Mutating a minibinder against an SRPBCC domain protein

The surface this binder covers is a stretch of β-sheet and its neighbouring loops on an SRPBCC domain-containing protein from Alphaproteobacteria. Like many exposed sheets, it presents a mixture of aliphatic, polar and charged side chains. All structures and binding outcomes here are predicted by computation, and none comes from an experiment.

Target sequence: MASRTDPGRLQDDELLIVRTFEAPVALVFRVWQVRDHMIRWLGPKDFTCTHLEMDFRPGGKWRACIASANHGTYWMRGEYREIEPNSRIVYTFLWEDGDDQPGIETLVTVTLAEKQGKTVQSFHQAPFLSVESRDGHVGGWSECFERERTYAERLAREGNWDA

Starting binder, a helical design of 68 residues: SLEEDLEIILIILSAAYGYPKDAGNLFSKDNPEDVEYVKSMSKEELKEIIEKYMDDPEEFLEDYLKKR

Computed backbone of the complex, before any changes:
């Protein structure tokens, strides 16, 4: 068994974002799983996700476009690697264009756990080519997950899980 | 519940410790050694990790430590 002597240490080329949502884990998983949900929250606050296609299964491909009048239009794509219902989504991610490591493949691991009707979401992504790129992605994803929070928590309060 | 708290701690440890290539097998609620590792962590060790990655670490830790 490999040693886990430094479990709290992230490397400079990684990011980790943890959020707690006032929503059941099945709903939080569903907003990642269902294209018509995910397109509603994907992207930082000044962006709109204008295109999303996804084949939500191991080996399935996904591709998305986010656009902002102030920041431009960016395409991203990847492939799902692992999917455990209500628990775990692993997928590859790369930007197709732009100035922030275009064409550089990263791996995203989303894990979910439920406590007292709330969901803890962990989002890990690596590798980044620089601390600057990593920090920019932390900013963008943090805004994205606040949109996810608003969206998922509203669905939970309204009791309607349809897109 | 204690099981829910352990799972959350294990998720945070897996994300922080492992690199994604092997992420699925680093810390798991289904691995007794991983569960024992988390249970043996001191309050200080838990606080350090949780504070880095959670929005409300104080409430979580107080609840977990009461139940362990």
């Amino acid at each position: 068994m490999a040693s886990r002597t430094d479990p709290g240490r992230l490397q400079d080329d990684e990011l980790l974002i943890v959020r707690t949502f006032e929503a059941p884990v099945a709903l939080v998983f569903r907003v990642w799983q269902v294209r018509d949900h995910m397109i509603r929250w994907l992207g930082p606050k000044d962006f709109t996700c204008t295109h999303l296609e996804m084949d939500f299964r191991p080996g399935g491909k996904w591709r998305a476009c986010i656009a902002s009048a102030n920041h431009g239009t960016y395409w991203m794509r990847g492939e799902y690697r692992e999917i455990e219902p209500n628990s775990r989504i692993v997928y590859t991610f790369l930007w197709e264009d732009g100035d922030d490591q275009p064409g550089i493949e990263t791996l995203v691991t989303v894990t979910l756990a439920e406590k007292q009707g709330k969901t803890v979401q962990s989002f890990h992504q690596a590798p980044f080519l620089s601390v600057e790129s990593r920090d920019g992605h932390v900013g963008g994803w943090s805004e994205c997950f606040e949109r996810e929070r608003t969206y998922a928590e509203r669905l939970a309060r309204e009791g309607n899980w349809d897109a | 519940s204690l099981e829910e708290d352990l799972e959350i701690i294990l998720i945070i440890l897996s994300a922080a410790y492992g690199y994604p290539k092997d992420a699925g097998n680093l810390f798991s609620k289904d691995n007794p050694e991983d569960v024992e590792y988390v249970k043996s962590m001191s309050k200080e060790e838990l606080k350090e990790i949780i504070e880095k990655y959670m929005d409300d670490p104080e409430e979580f830790l107080e609840d977990y430590l009461k139940k362990r």

Each round mutates the template, meaning the best binder so far, and mutations are carried forward only if they improve on it. The starting design cannot be placed on the target with any confidence.

1. The first round combines p.Glu4Gly, p.Asp5Pro and p.Tyr17Phe, and the predicted effect is negative. Neither template nor variant docks reliably, so there are no contacts to compare. Glycine and proline may loosen the binder's first helix, while phenylalanine removes a hydroxyl from the following loop.

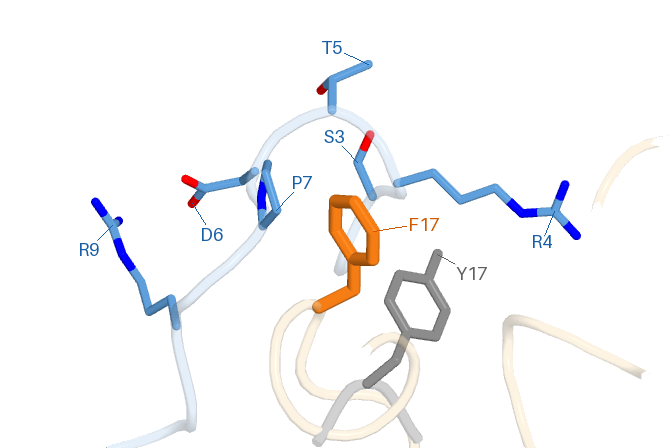
The p.Tyr17Phe site, with the old side chain in gray, the new one in orange, and target residues including Arg4, Asp6 and Pro7 in blue. Each close-up shows one of several predicted models, with close polar atoms joined by dashes; a bond that most other predictions lack is treated as absent in the text.

2. With p.Ile11Ser, p.Tyr17Asn and p.Pro20Ile, the binder underperforms in silico. Helix 1 loses a hydrophobic side chain, the loop loses a ring, and helix 2 exchanges proline for a branched residue. No dependable binding mode emerges to show which change matters.

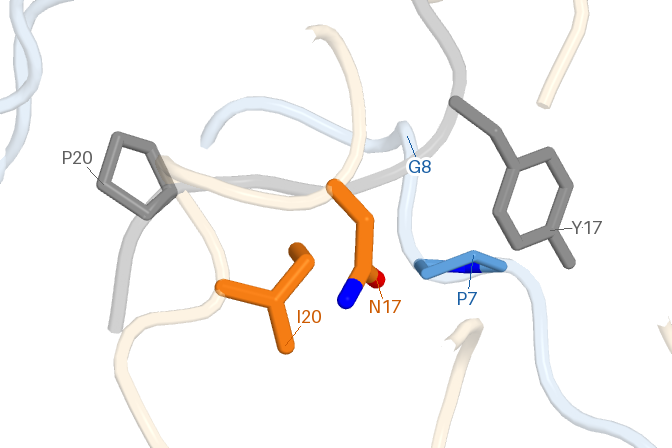
Mutations p.Tyr17Asn and p.Pro20Ile near target Pro7 and Gly8, with the old binder superimposed on the new pose.

3. The single mutation p.Asp34Trp makes the modelled interaction weaker. A small carboxylate in helix 3 gives way to a bulky indole, but with the placement unresolved, lost charge cannot be told apart from added bulk.

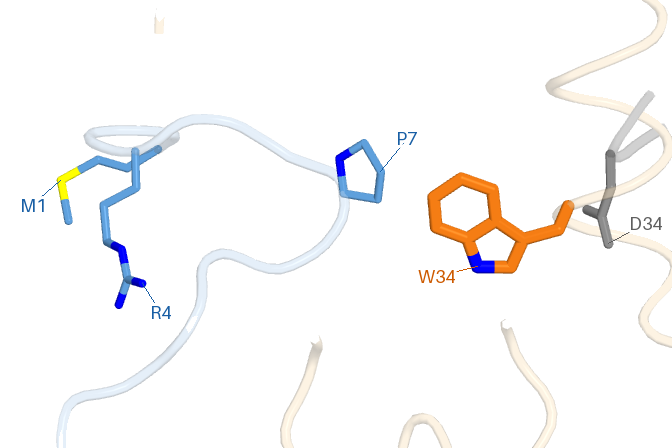
Mutation p.Asp34Trp with target Met1, Arg4 and Pro7.

4. A variant carrying p.Tyr53His in helix 4 is predicted to bind more weakly. Histidine offers a smaller, more polar ring, so something about tyrosine may suit this position, although there are no trustworthy contacts to say what.

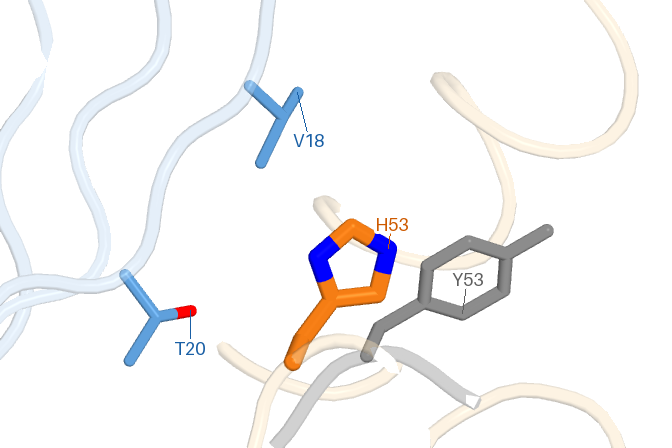
Mutation p.Tyr53His beside target Val18 and Thr20, with the old binder overlaid on the new pose.

5. Together, p.Pro20Met, p.Phe27Trp and p.Ile49Arg have a negative predicted effect. They lie in helix 2, a loop and helix 4, respectively. A charge in place of isoleucine could disturb hydrophobic packing, but the complex is too uncertain to confirm this.

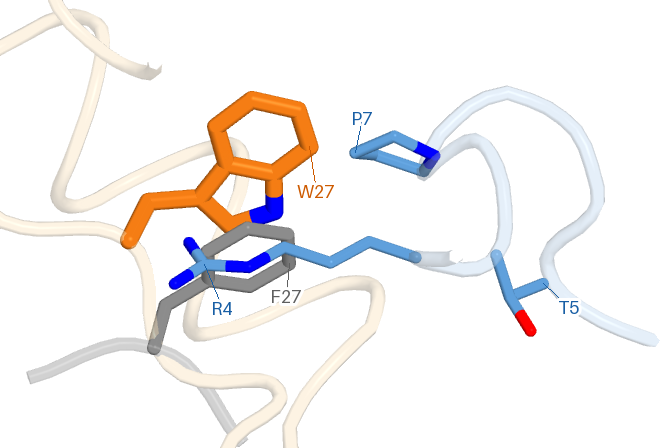
Mutation p.Phe27Trp with target Arg4, Thr5 and Pro7.

6. This round introduces p.Glu4Met, p.Ile11Val and p.Lys21Glu, and the modelled interaction gets weaker. Helix 1 loses an acid and a little aliphatic bulk, and a charge in helix 2 is reversed. The binder still has no settled position from which to read a cause.

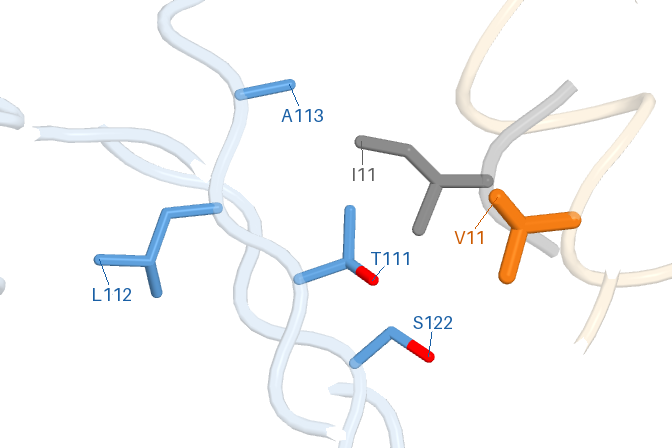
Mutation p.Ile11Val near target Thr111, Ala113 and Ser122.

7. The combination of p.Gly18Leu, p.Glu33Gln and p.Met54Ser underperforms in silico. It adds bulk in helix 2, neutralizes an acid in helix 3 and makes a loop residue small and polar. Docking remains ambiguous, leaving the loss unexplained.

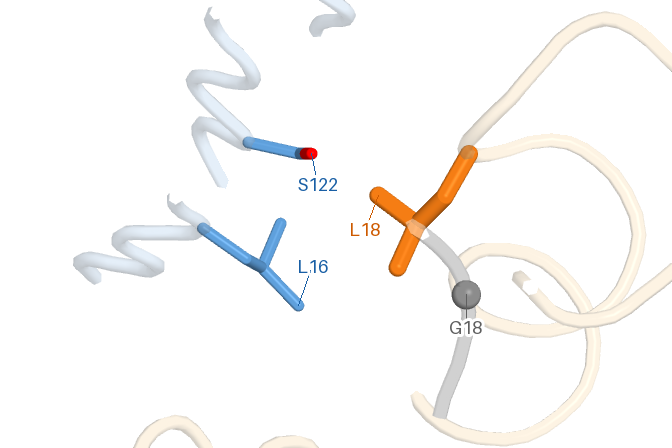
Mutation p.Gly18Leu near target Leu16 and Ser122, with the old binder fitted onto the new pose.

8. With p.Ile11Tyr, p.Tyr19Trp and p.Ala23Tyr, the design is predicted to bind more weakly. Large aromatics can bury considerable surface, yet placing these on helices 1 and 2 produces no well-defined interface.

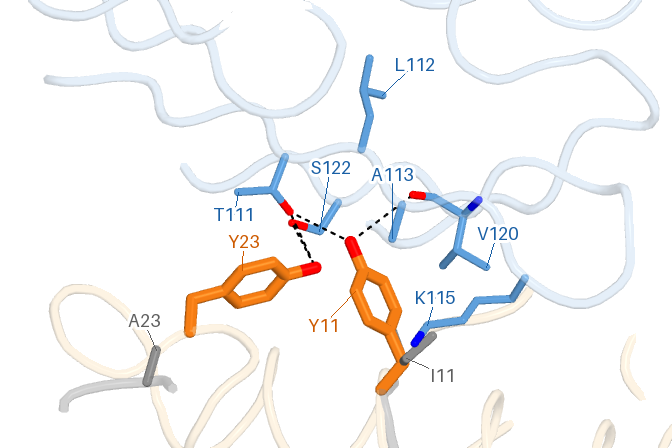
Mutations p.Ile11Tyr and p.Ala23Tyr with target Thr111, Lys115 and Val120, the old binder superimposed on the new pose.

9. For p.Leu13Gly, p.Lys21Phe and p.Asp34Glu, the predicted effect is negative, and the starting design remains the template. Glycine may destabilize helix 1, while helix 2 loses a charge and the acid in helix 3 lengthens. No reliable contacts separate these effects.

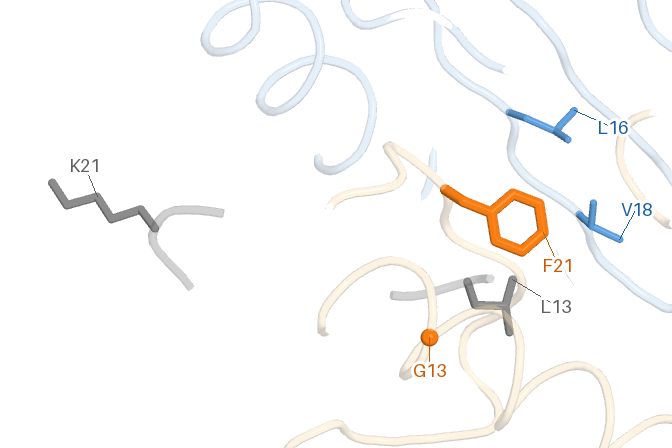
Mutations p.Lys21Phe and p.Leu13Gly near target Leu16 and Val18, with the old binder overlaid on the new pose.

10. With p.Pro20Ala, p.Lys21Arg and p.Leu26Glu, the design is predicted to bind far more tightly and becomes the template. It now adopts a defined position. In helix 2, Ala20 rests against target Thr109 and His124, and Arg21 forms salt bridges with target Asp13 and Glu14. In the next loop, Glu26 pairs with target Arg88. Complementary charges plausibly fix the orientation, and removing proline may relax the helix, but the credit belongs to the set.

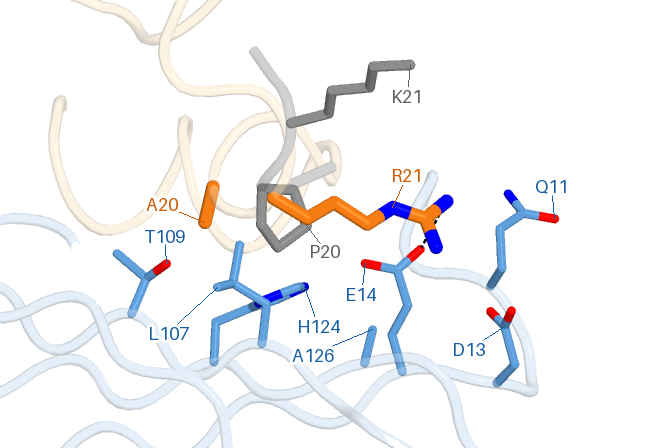
Mutations p.Lys21Arg and p.Pro20Ala with target Asp13, Glu14, Thr109 and His124, the old binder fitted onto the new pose.

11. On its own, p.Tyr17Asn makes the modelled interaction much weaker. The template's loop tyrosine lies against target Asp6 and Pro7, whereas the asparagine variant can no longer be placed reliably. Aromatic rings stack well on proline, so this contact may help anchor this particular template.

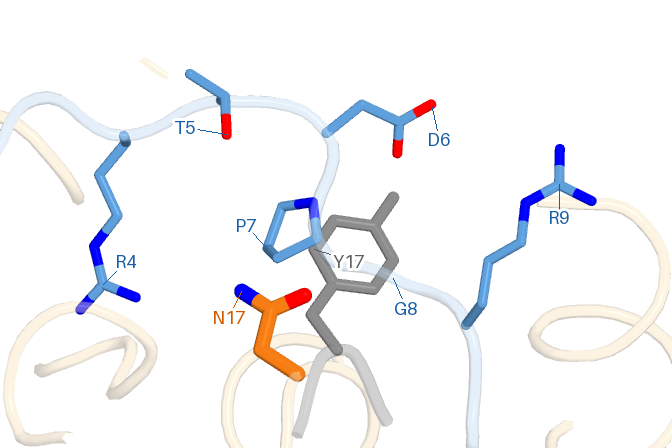
Mutation p.Tyr17Asn beside the target segment from Arg4 to Arg9.

12. Combining p.Tyr17Asn with p.Lys67Glu and p.Arg68Leu has a positive predicted effect, and all three enter the template. Asn17 only grazes the target loop from Thr5 to Arg9. In helix 5, the old Lys67 sits near target Lys115, a like charge, while neither Glu67 nor either residue at position 68 holds a lasting contact. Binder Leu13, Tyr19 and Gly24 gain contacts with target Pro7, His124 and Arg4, respectively, though others lapse, including binder Ile8 against target Lys115. Comparison with round 11 shows that the terminal pair more than offsets the asparagine. Relief of repulsion is a reasonable inference, but those two mutations are not tested separately.

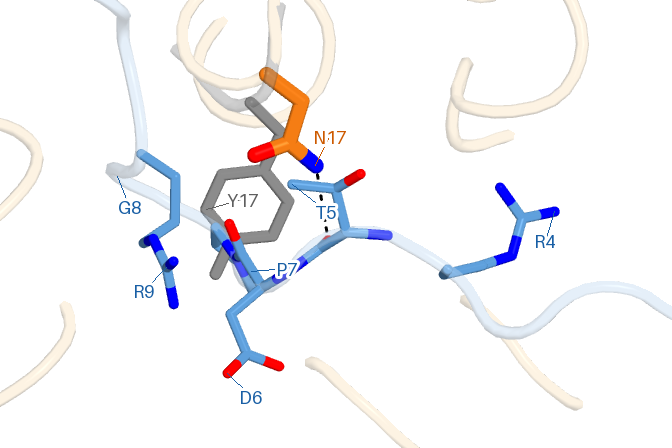
Mutation p.Tyr17Asn with target Thr5, Asp6, Pro7, Gly8 and Arg9.

13. The mutation p.Tyr19Leu leaves predicted binding about the same, so the template stands. From helix 2, tyrosine contacts target Thr109 and His124 and hydrogen-bonds to Thr111, whereas leucine leans on target Arg4. Binder Ala20 picks up target His124 and binder Asn17 bonds to the backbone of target Arg4, while some packing on target Pro7 is lost. The gains and losses appear to cancel.

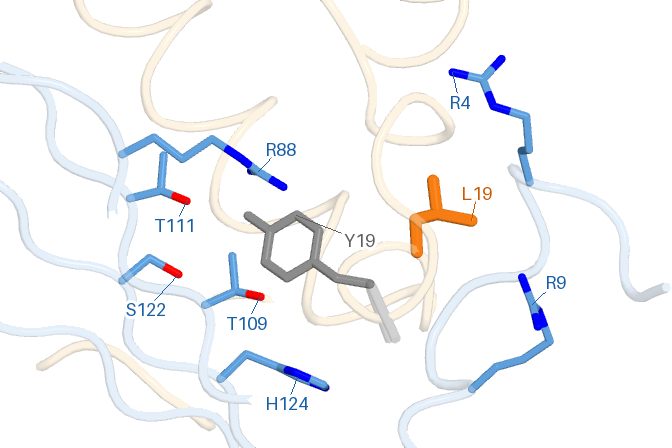
Mutation p.Tyr19Leu with target Arg4, Thr109, Thr111 and His124.

14. A variant with p.Asp5Gln, p.Glu62Trp and p.Asp63Glu underperforms badly in silico. In the template, Asp5 in helix 1 and Asp63 in helix 5 form salt bridges to target Lys115, which binder Glu62 also brushes. None of the replacements keeps a persistent contact, even though Glu63 retains the charge. The binder shifts, its Glu7 takes up target Lys115, and its Ile11 leaves target Thr111. Dismantling the aspartate cluster probably contributes, although no single mutation can be blamed.

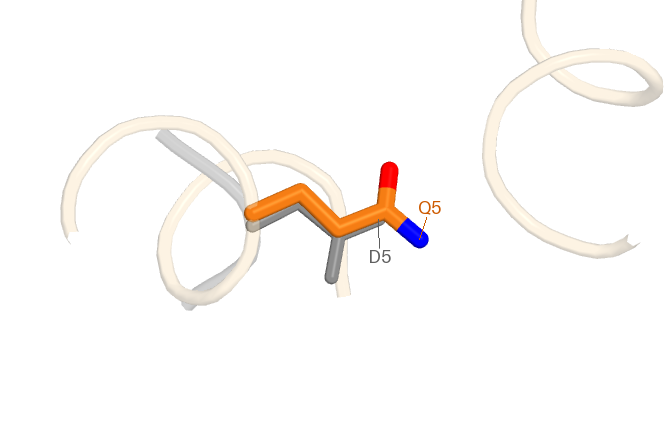
Mutation p.Asp5Gln, with the old binder superimposed on the new pose and no target residue near enough to draw.

15. With p.Ala15Lys, the modelled interaction gets stronger, and the lysine joins the template. Alanine at this loop position touches only target Leu16. Lysine runs along target Gly8, Leu10 and Glu14, hydrogen-bonds to the backbone of target Arg9 and forms a salt bridge with Glu14. Its aliphatic stem and charged tip seem well matched to this mixed patch. The binder also moves, bringing its Glu4 to target Glu114 and Gln116 and drawing its Tyr19 off target Thr109 and His124, so the gain may not be purely local.

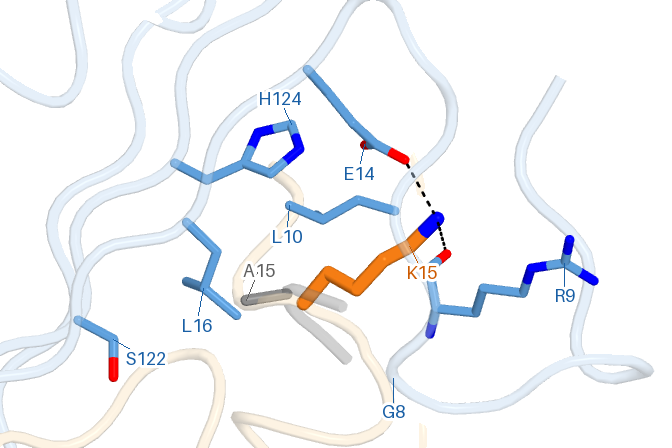
Mutation p.Ala15Lys among target Gly8, Arg9, Leu10, Glu14 and Leu16.

16. The predicted effect of p.Glu4Gln, p.Lys15Arg and p.Glu67His is strongly negative. Arg15 abandons the lysine's site by target Glu14 and lies on target Leu16, Thr109 and His124, close to the positive charge of target Arg88. Gln4 trades the glutamate's contacts for a hydrogen bond to the backbone of target Glu114, and position 67 stays out of contact. As the binder shifts, its backbone bonds to target Gly8 and Thr109 are lost. The displaced arginine is a plausible cause, but it is not isolated.

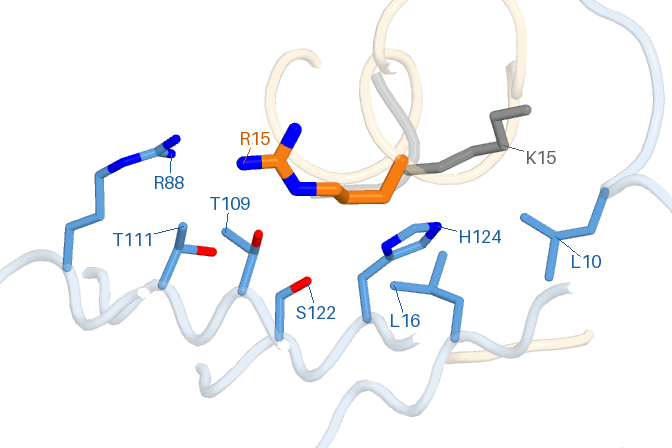
Mutation p.Lys15Arg with target Leu16, Arg88, Thr109 and His124.

17. Carrying p.Tyr37Arg, p.Tyr53Trp and p.Asp63Glu, the binder is predicted to bind far more weakly. It loses its defined placement, so only the old contacts offer clues. Tyr37 in helix 3 rests on target Pro7, and binder Asp63 pairs with target Lys115. Tyr53 nestles among target Leu10, Leu16 and Val18 and hydrogen-bonds to the backbone of target Gly8, while its own backbone bonds to target Val18 and Arg19. Tryptophan is larger and lacks the hydroxyl, so it may fit poorly, though all three mutations alter interface residues.

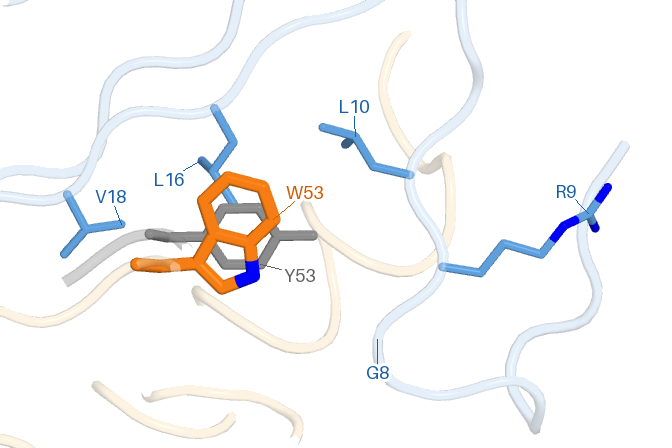
Mutation p.Tyr53Trp with target Gly8, Leu10, Leu16 and Val18.

18. With p.Asp5Tyr, p.Ile11Met and p.Tyr53Leu, the modelled interaction gets much weaker, and the template is unchanged. The variant has no reliable binding mode. It gives up an acid paired with target Lys115, the branched side chain against target Thr111, and the phenol that reaches target Gly8. Leucine keeps hydrophobicity at position 53 but cannot supply that hydrogen bond, which may be part of the cost.

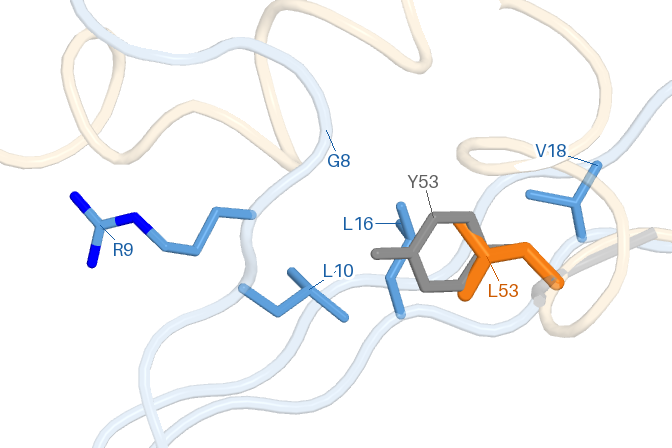
Mutation p.Tyr53Leu beside target Gly8, Arg9, Leu10, Leu16 and Val18.

The best design is the template from round 15, which is predicted to bind far more tightly than the start and has a confidently modelled interface. It carries p.Ala15Lys, p.Tyr17Asn, p.Pro20Ala, p.Lys21Arg, p.Leu26Glu, p.Lys67Glu and p.Arg68Leu.

Final sequence: SLEEDLEIILIILSKANGYARDAGNEFSKDNPEDVEYVKSMSKEELKEIIEKYMDDPEEFLEDYLKEL

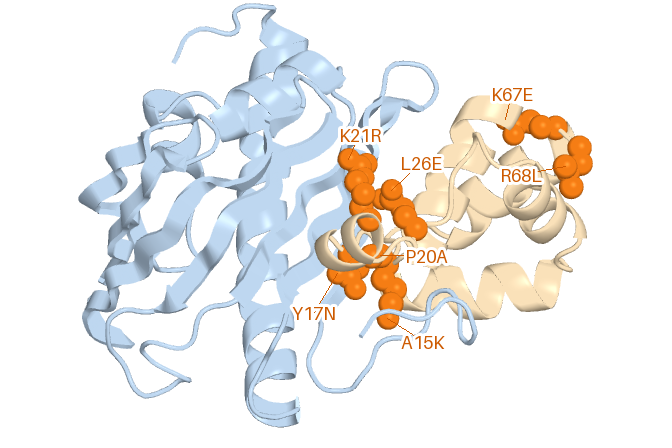
The whole final complex, with the target in pale blue, the binder in pale orange and side chains that differ from the start as orange spheres.

The predictions favor a binder that matches the target's scattered charges locally. Acids at binder positions 5 and 63 meet target Lys115, while binder Glu26, Asp34 and Asp55 pair with target Arg88, Arg4 and Arg149, respectively. Lysine at position 15 reaches target Glu14 and is the only improvement traced to a single mutation. Binder Arg21 ends up paired with target Glu84, despite the nearby target Arg88, so its partner depends on how the binder sits.

Between these charges, the models favor hydrophobic packing. Binder Ile8, Ile11 and Ile12 cover target Val120, Thr111 and Val18, and binder Leu13, Phe27 and Tyr37 gather around target Pro7. Tyrosine at position 53 combines packing with hydrogen bonding, and every variant replacing it fares worse, whereas position 19 tolerates leucine in the template tested.

The predictions argue against a positive charge near target Lys115 and against replacing binder Asp5, Asp63, Lys15 or Tyr53, even with similar residues, although most of that evidence comes from combined mutations. They also favor judging each mutation in its context, since asparagine at position 17 is costly alone yet belongs to the best design once the binder's C-terminal positive charges are gone.